User: The target is a probable molybdenum cofactor guanylyltransferase from an unclassified Leptolyngbya.

Target sequence: MQRRSPEPKAVLILAGGRSSRMGQDKAQLPVHGIPLLRRVYEVAAAVSSTVAVVTPWPKRYQPLLPKSCRFIQEPLPAEGDKPLGPLVGLLRGLEWLQDESSEIFSTTGDAASSPWILLLACDLPRLNLETLQAGTTQLTAIPPDVLAFVPQSSEGWEPLCAFYRQDCLIALTTFVQRGGRSFQGWLGEVTVQPWNLGDRQVLFNCNTVEDWQKAEEQLED

Starting nanobody, numbered sequentially along its chain: EVQLVESGGGLVQAGGSLRLFCAASGFTVSSYFMAWLRQAPGKRREWVALINPDGLTAYADSVKDRFTISRDNAKNTVSLQMNSLKPEDTAIYFCAREERFFKLLWGQGTQVTVSS

Model: Every structure and change in binding described here is predicted rather than measured.

User: Round 1 makes F33Y/L56R, in CDR1 and CDR2. What happens?

Model: The pair is predicted to weaken binding. Binder F33 rests against target R38, L64, L65 and P66, and binder L56 against target Q62 and P63. Added polarity may suit this largely nonpolar patch poorly, but the variant cannot be placed reliably.

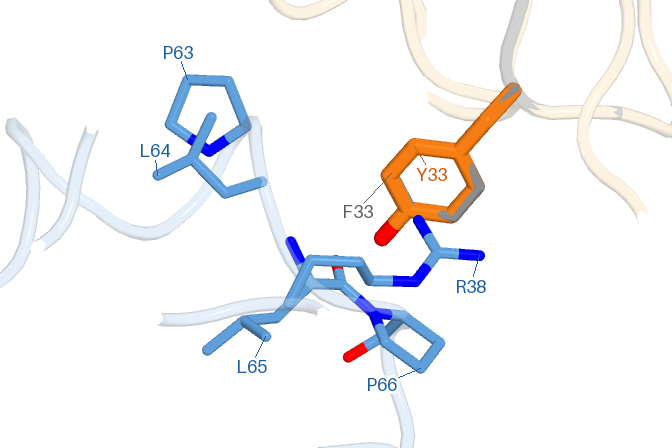
F33Y overlaid on the earlier pose, with the old side chain gray, the new one orange and target R38 and P63 to P66 blue. Here and below, any dashes link polar atoms that lie close in one sampled model; the discussion ignores those that don't recur across predictions.

User: Round 2 tries E98D/R100S in CDR3.

Model: It ranks worse. Binder E98 forms a salt bridge with target R38, while binder R100 grazes target E42. Both side chains get shorter, but without a dependable pose the cause stays open.

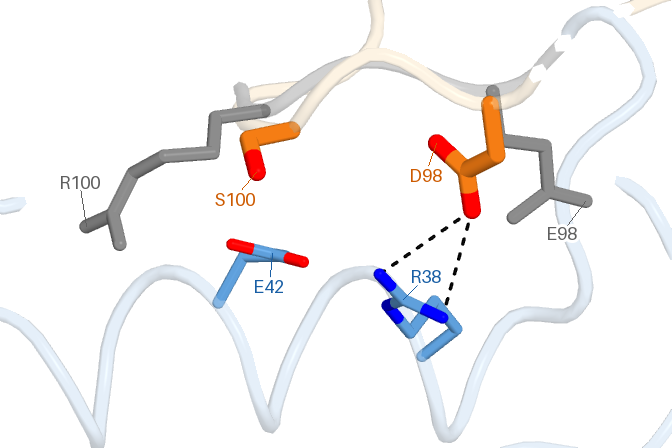
E98D/R100S beside target R38 and E42.

User: What about F101Q/F102L, also in CDR3, in round 3?

Model: This is predicted to be harmful. Binder F101 lies against target A46, and binder F102 against target R39 and V43. Removing both rings may cost nonpolar packing, though the new contacts are uncertain.

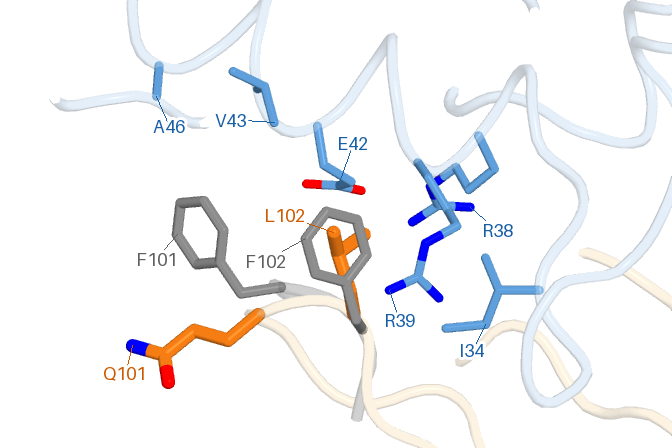
F101Q/F102L near target R39, V43 and A46.

User: Round 4 brings L50I/L56Q in CDR2.

Model: It ranks worse, so the starting sequence remains the working design. The binder's two leucines cover target Q62, P63 and L64. Different branching or a polar amide could disturb that fit, but no trustworthy pose emerges.

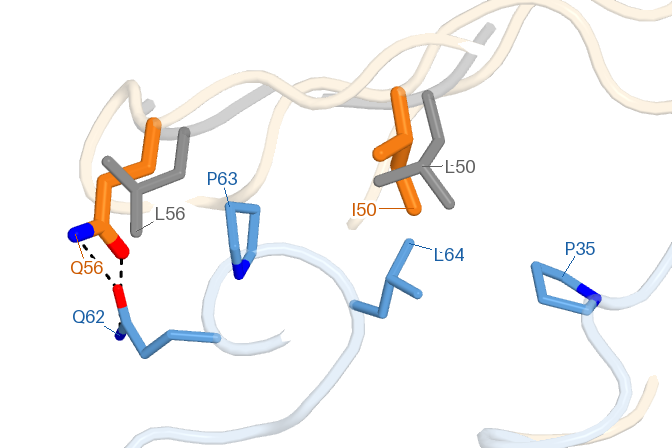
L50I/L56Q with target P35, Q62, P63 and L64.

User: How does round 5, R100Y/L104I in CDR3, fare?

Model: It is predicted to be helpful and becomes the working design. Binder Y100 only brushes target E42, as the arginine does, and binder I104 keeps the packing on target I34. Binder F101 gains a backbone hydrogen bond to target E42, so the loop may settle differently. Neither edit can be credited alone.

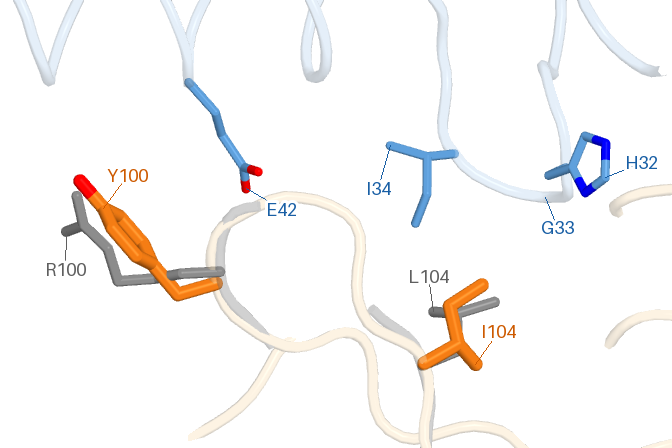
R100Y/L104I near target I34 and E42.

User: And E98W/Y100S in round 6?

Model: It is predicted to strengthen binding greatly, and both edits carry forward. Binder position 98 gives up its salt bridge with target R38 and extends its packing from target I34 to P35 as well. The broad tryptophan ring plausibly suits those nonpolar loop residues, though it is not tested alone. Binder S100 still just grazes target E42.

Elsewhere, binder R44 gains a salt bridge with target E216, binder R45 a backbone hydrogen bond with target G33, and binder E46 contact with target P30. Binder N52 loses its hydrogen bond to the backbone of target P63.

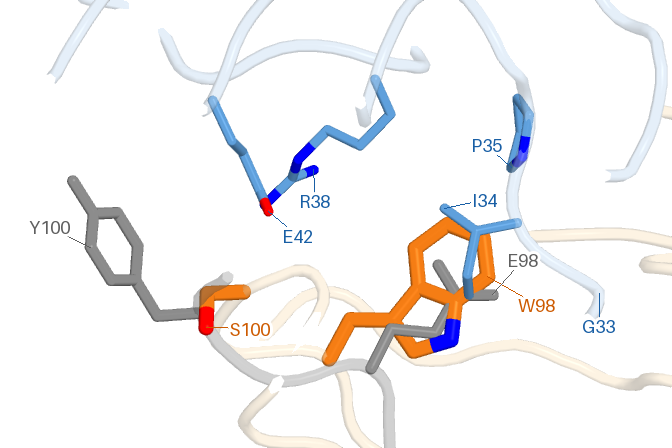
E98W/Y100S with target I34, P35, R38 and E42.

User: Round 7 combines Y59K/F101L, in CDR2 and CDR3.

Model: That ranks worse. Binder position 59 skims target Q28 either way. Binder F101 by now packs against target I34, R39 and L219; leucine exchanges L219 for target E42 and keeps the backbone hydrogen bond. These contacts do not clearly explain the drop.

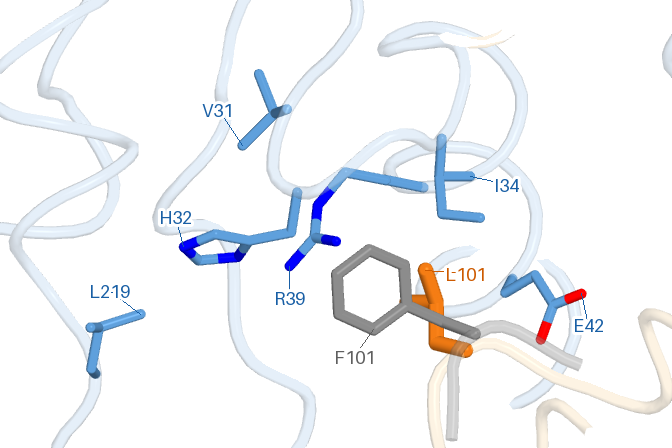
F101L among target I34, R39, E42 and L219.

User: What does D54E/F101R do in round 8?

Model: It is predicted to boost binding and becomes the working design. In CDR2, binder D54 by now hardly reaches target K67, whereas the longer E54 packs against it, near a complementary charge. Binder R101 keeps the backbone hydrogen bond to target E42 but loses the ring's packing and sits near the likewise positive target R39. E54 seems the likelier contributor, but that is an inference.

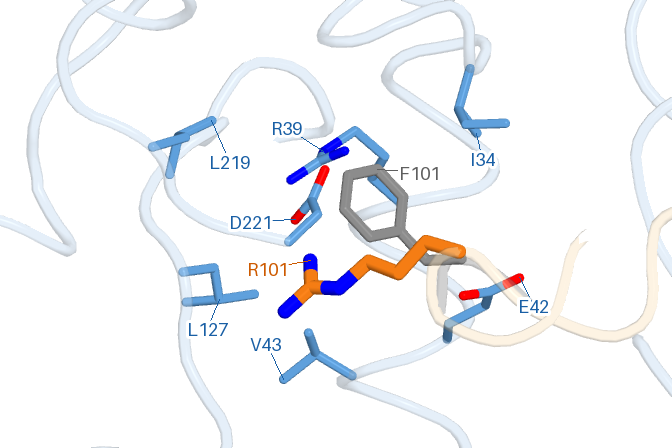
F101R among target I34, R39, E42 and L219.

User: Round 9 tests F33L/N52R, in CDR1 and CDR2.

Model: It ranks far worse, with no reliable placement. Binder F33 covers target L64, L65 and P66, while binder N52 lightly meets target Q62, P63 and L65. Leucine may cover too little, or arginine may fit poorly.

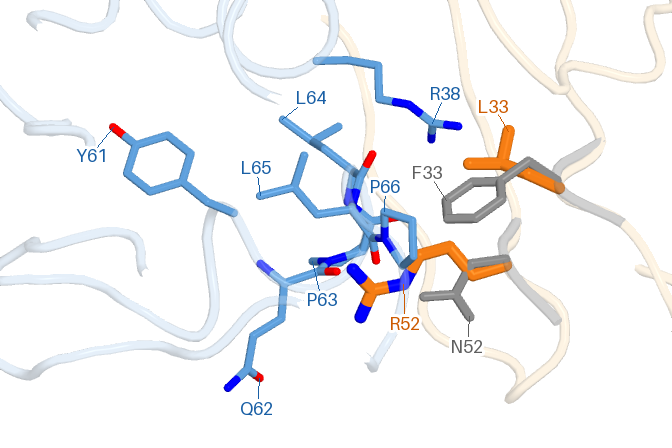
F33L/N52R overlaid on the earlier pose, beside target Y61 to P66.

User: And round 10, E54D/I104V?

Model: Predicted binding diminishes sharply. Binder D54 still contacts target K67, but the smaller binder V104 nearly loses target I34. Binder W47 also loses a backbone hydrogen bond with target G33, although binder R101 gains packing on target R39. A looser hold on that G33 and I34 stretch is a plausible cause.

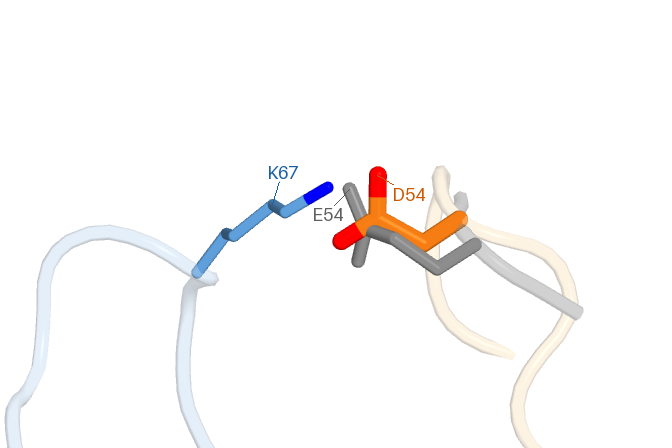
E54D beside target K67.

User: Round 11 makes T57W/W98L, in CDR2 and CDR3.

Model: This is predicted to be very harmful. Binder position 57 stays at the fringe of target P63, while binder L98 loses target P35 and scarcely reaches I34. Binder F102 shifts from target D221 to R39, and binder R101 leaves that like charge. The lost packing supports a role for W98 without isolating it.

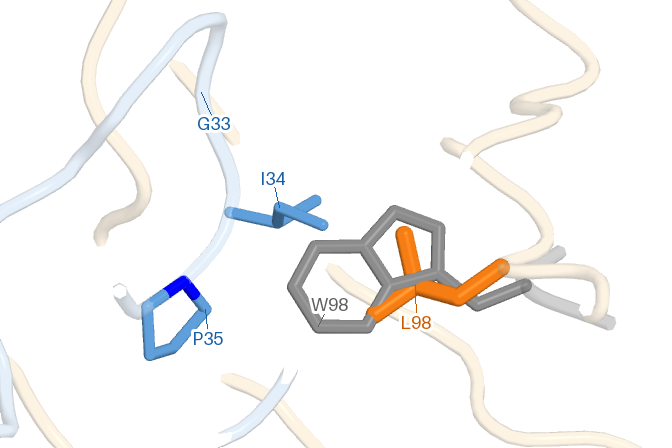
W98L beside target G33, I34 and P35.

User: What comes of N52Y/Y59W, both in CDR2, in round 12?

Model: The variant ranks far worse. Binder N52 only skirts the target's P63 loop, and binder Y59 target Q28. Larger rings might crowd these edges, but the pose is too uncertain to tell.

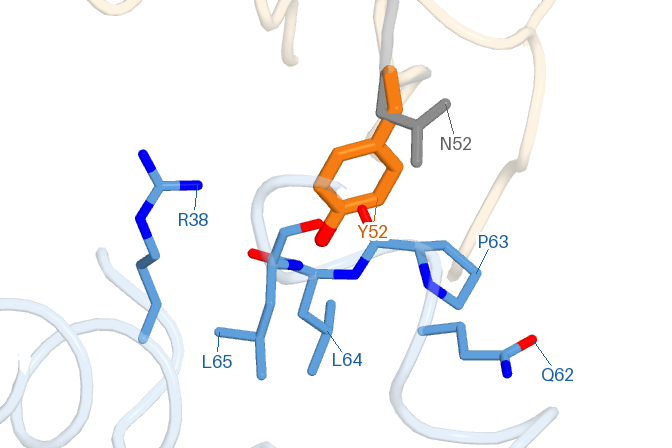
N52Y overlaid on the earlier pose, near target Q62 to L65.

User: Round 13 tries E54Y/T57V.

Model: Binding is predicted to weaken greatly. Tyrosine removes the binder's negative charge beside target K67, and valine removes a hydroxyl from a residue near target P63. The charge may matter, though the new contacts are unresolved.

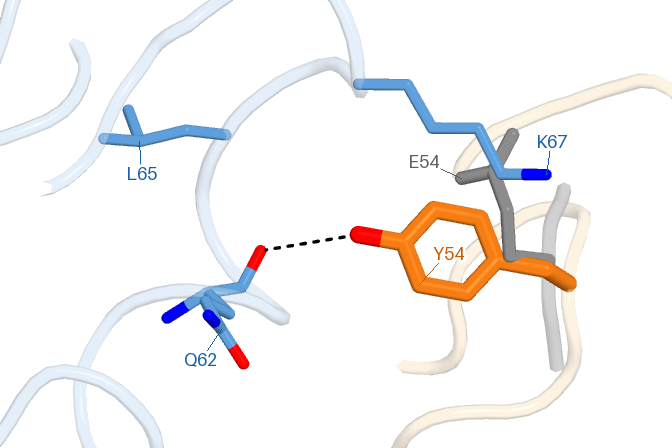
E54Y near target Q62, L65 and K67.

User: How about N52F/E54Y in round 14?

Model: It ranks far worse and yields no credible pose. Rings replace the binder's amide near target P63 and its acid at target K67. E54Y recurs, but with a different companion, so blame cannot be assigned.

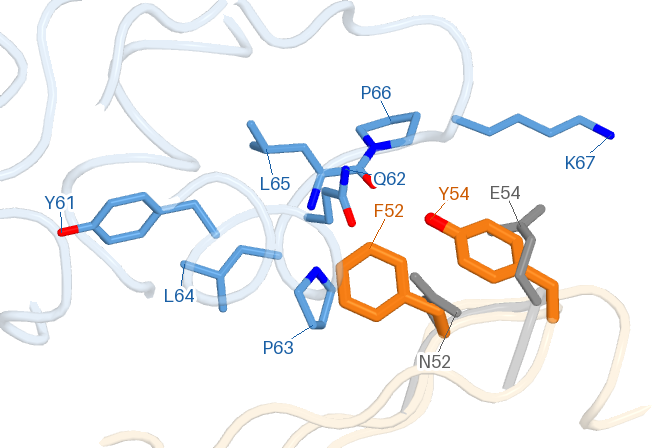
N52F/E54Y overlaid on the earlier pose, along target Y61 to K67.

User: Round 15 is N52D/Y59F.

Model: It is predicted to diminish binding steeply. One edit adds charge near the target's P63 loop; the other removes a hydroxyl from a residue near target Q28. The old contacts are slight and the new ones undetermined, leaving the loss unexplained.

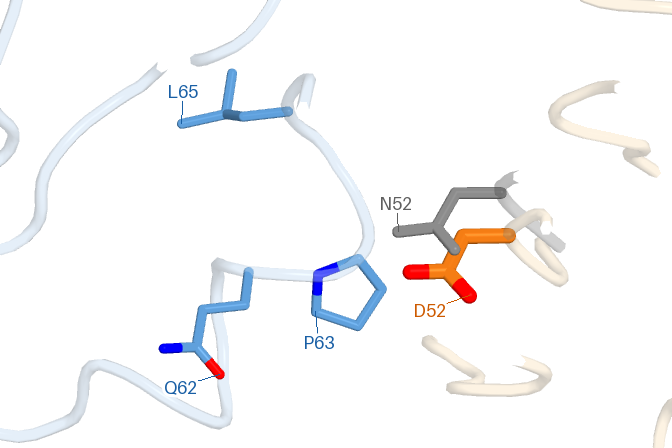
N52D near target Q62, P63 and L65.

User: What happens with F33E/T57L in round 16?

Model: That pair is predicted to be very harmful. Binder T57 hardly meets target P63, but F33E puts a charge where a ring covers target L64, L65 and P66. That mismatch is a likely cause, with no reliable pose to confirm it.

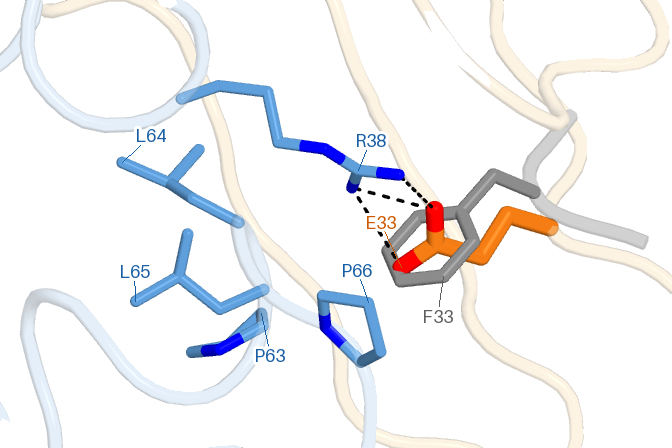
F33E beside target R38 and P63 to P66.

User: And A58S/F102Y, in CDR2 and CDR3, in round 17?

Model: It ranks far worse. Binder A58 sits against target P63, and binder F102 against target D221. Each gains a hydroxyl, which can be costly to bury, but the variant's placement is uncertain.

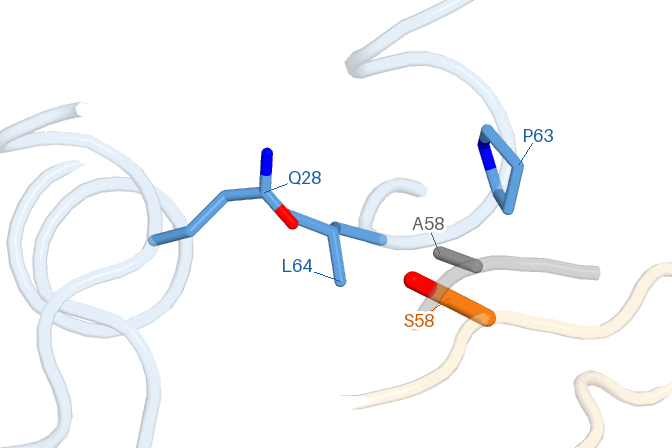
A58S near target Q28, P63 and L64.

User: Which design is best overall?

Model: The working design from round 8, carrying D54E/E98W/R100S/F101R/L104I. It ranks far better than the start, with moderate confidence in its predicted interface.

Final sequence: EVQLVESGGGLVQAGGSLRLFCAASGFTVSSYFMAWLRQAPGKRREWVALINPEGLTAYADSVKDRFTISRDNAKNTVSLQMNSLKPEDTAIYFCARWESRFKILWGQGTQVTVSS

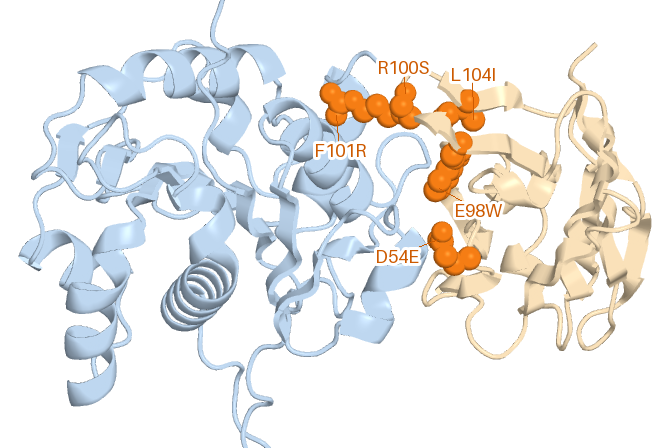
The final complex, with the target pale blue, the binder pale orange and side chains that differ from the start as orange spheres.

User: What does this target want from a binder?

Model: The predictions favor nonpolar cover on two target loops. At target I34 and P35, they favor a broad aromatic at binder 98 with isoleucine at 104. Along target P63 to P66, they favor binder F33, L50, L56 and a small A58.

Around these patches, the favored design places an acidic binder E54 at target K67, binder F102 at target D221, and a backbone hydrogen bond between binder 101 and target E42. Its framework also contributes: R44 pairs with target E216, and the R45 and W47 backbones bond to target G33.

The predictions disfavor variants that put leucine at binder 98 or valine at 104, add polarity over the P63 loop, or replace binder N52. Since the edits all come in pairs, these preferences at single positions remain inferences.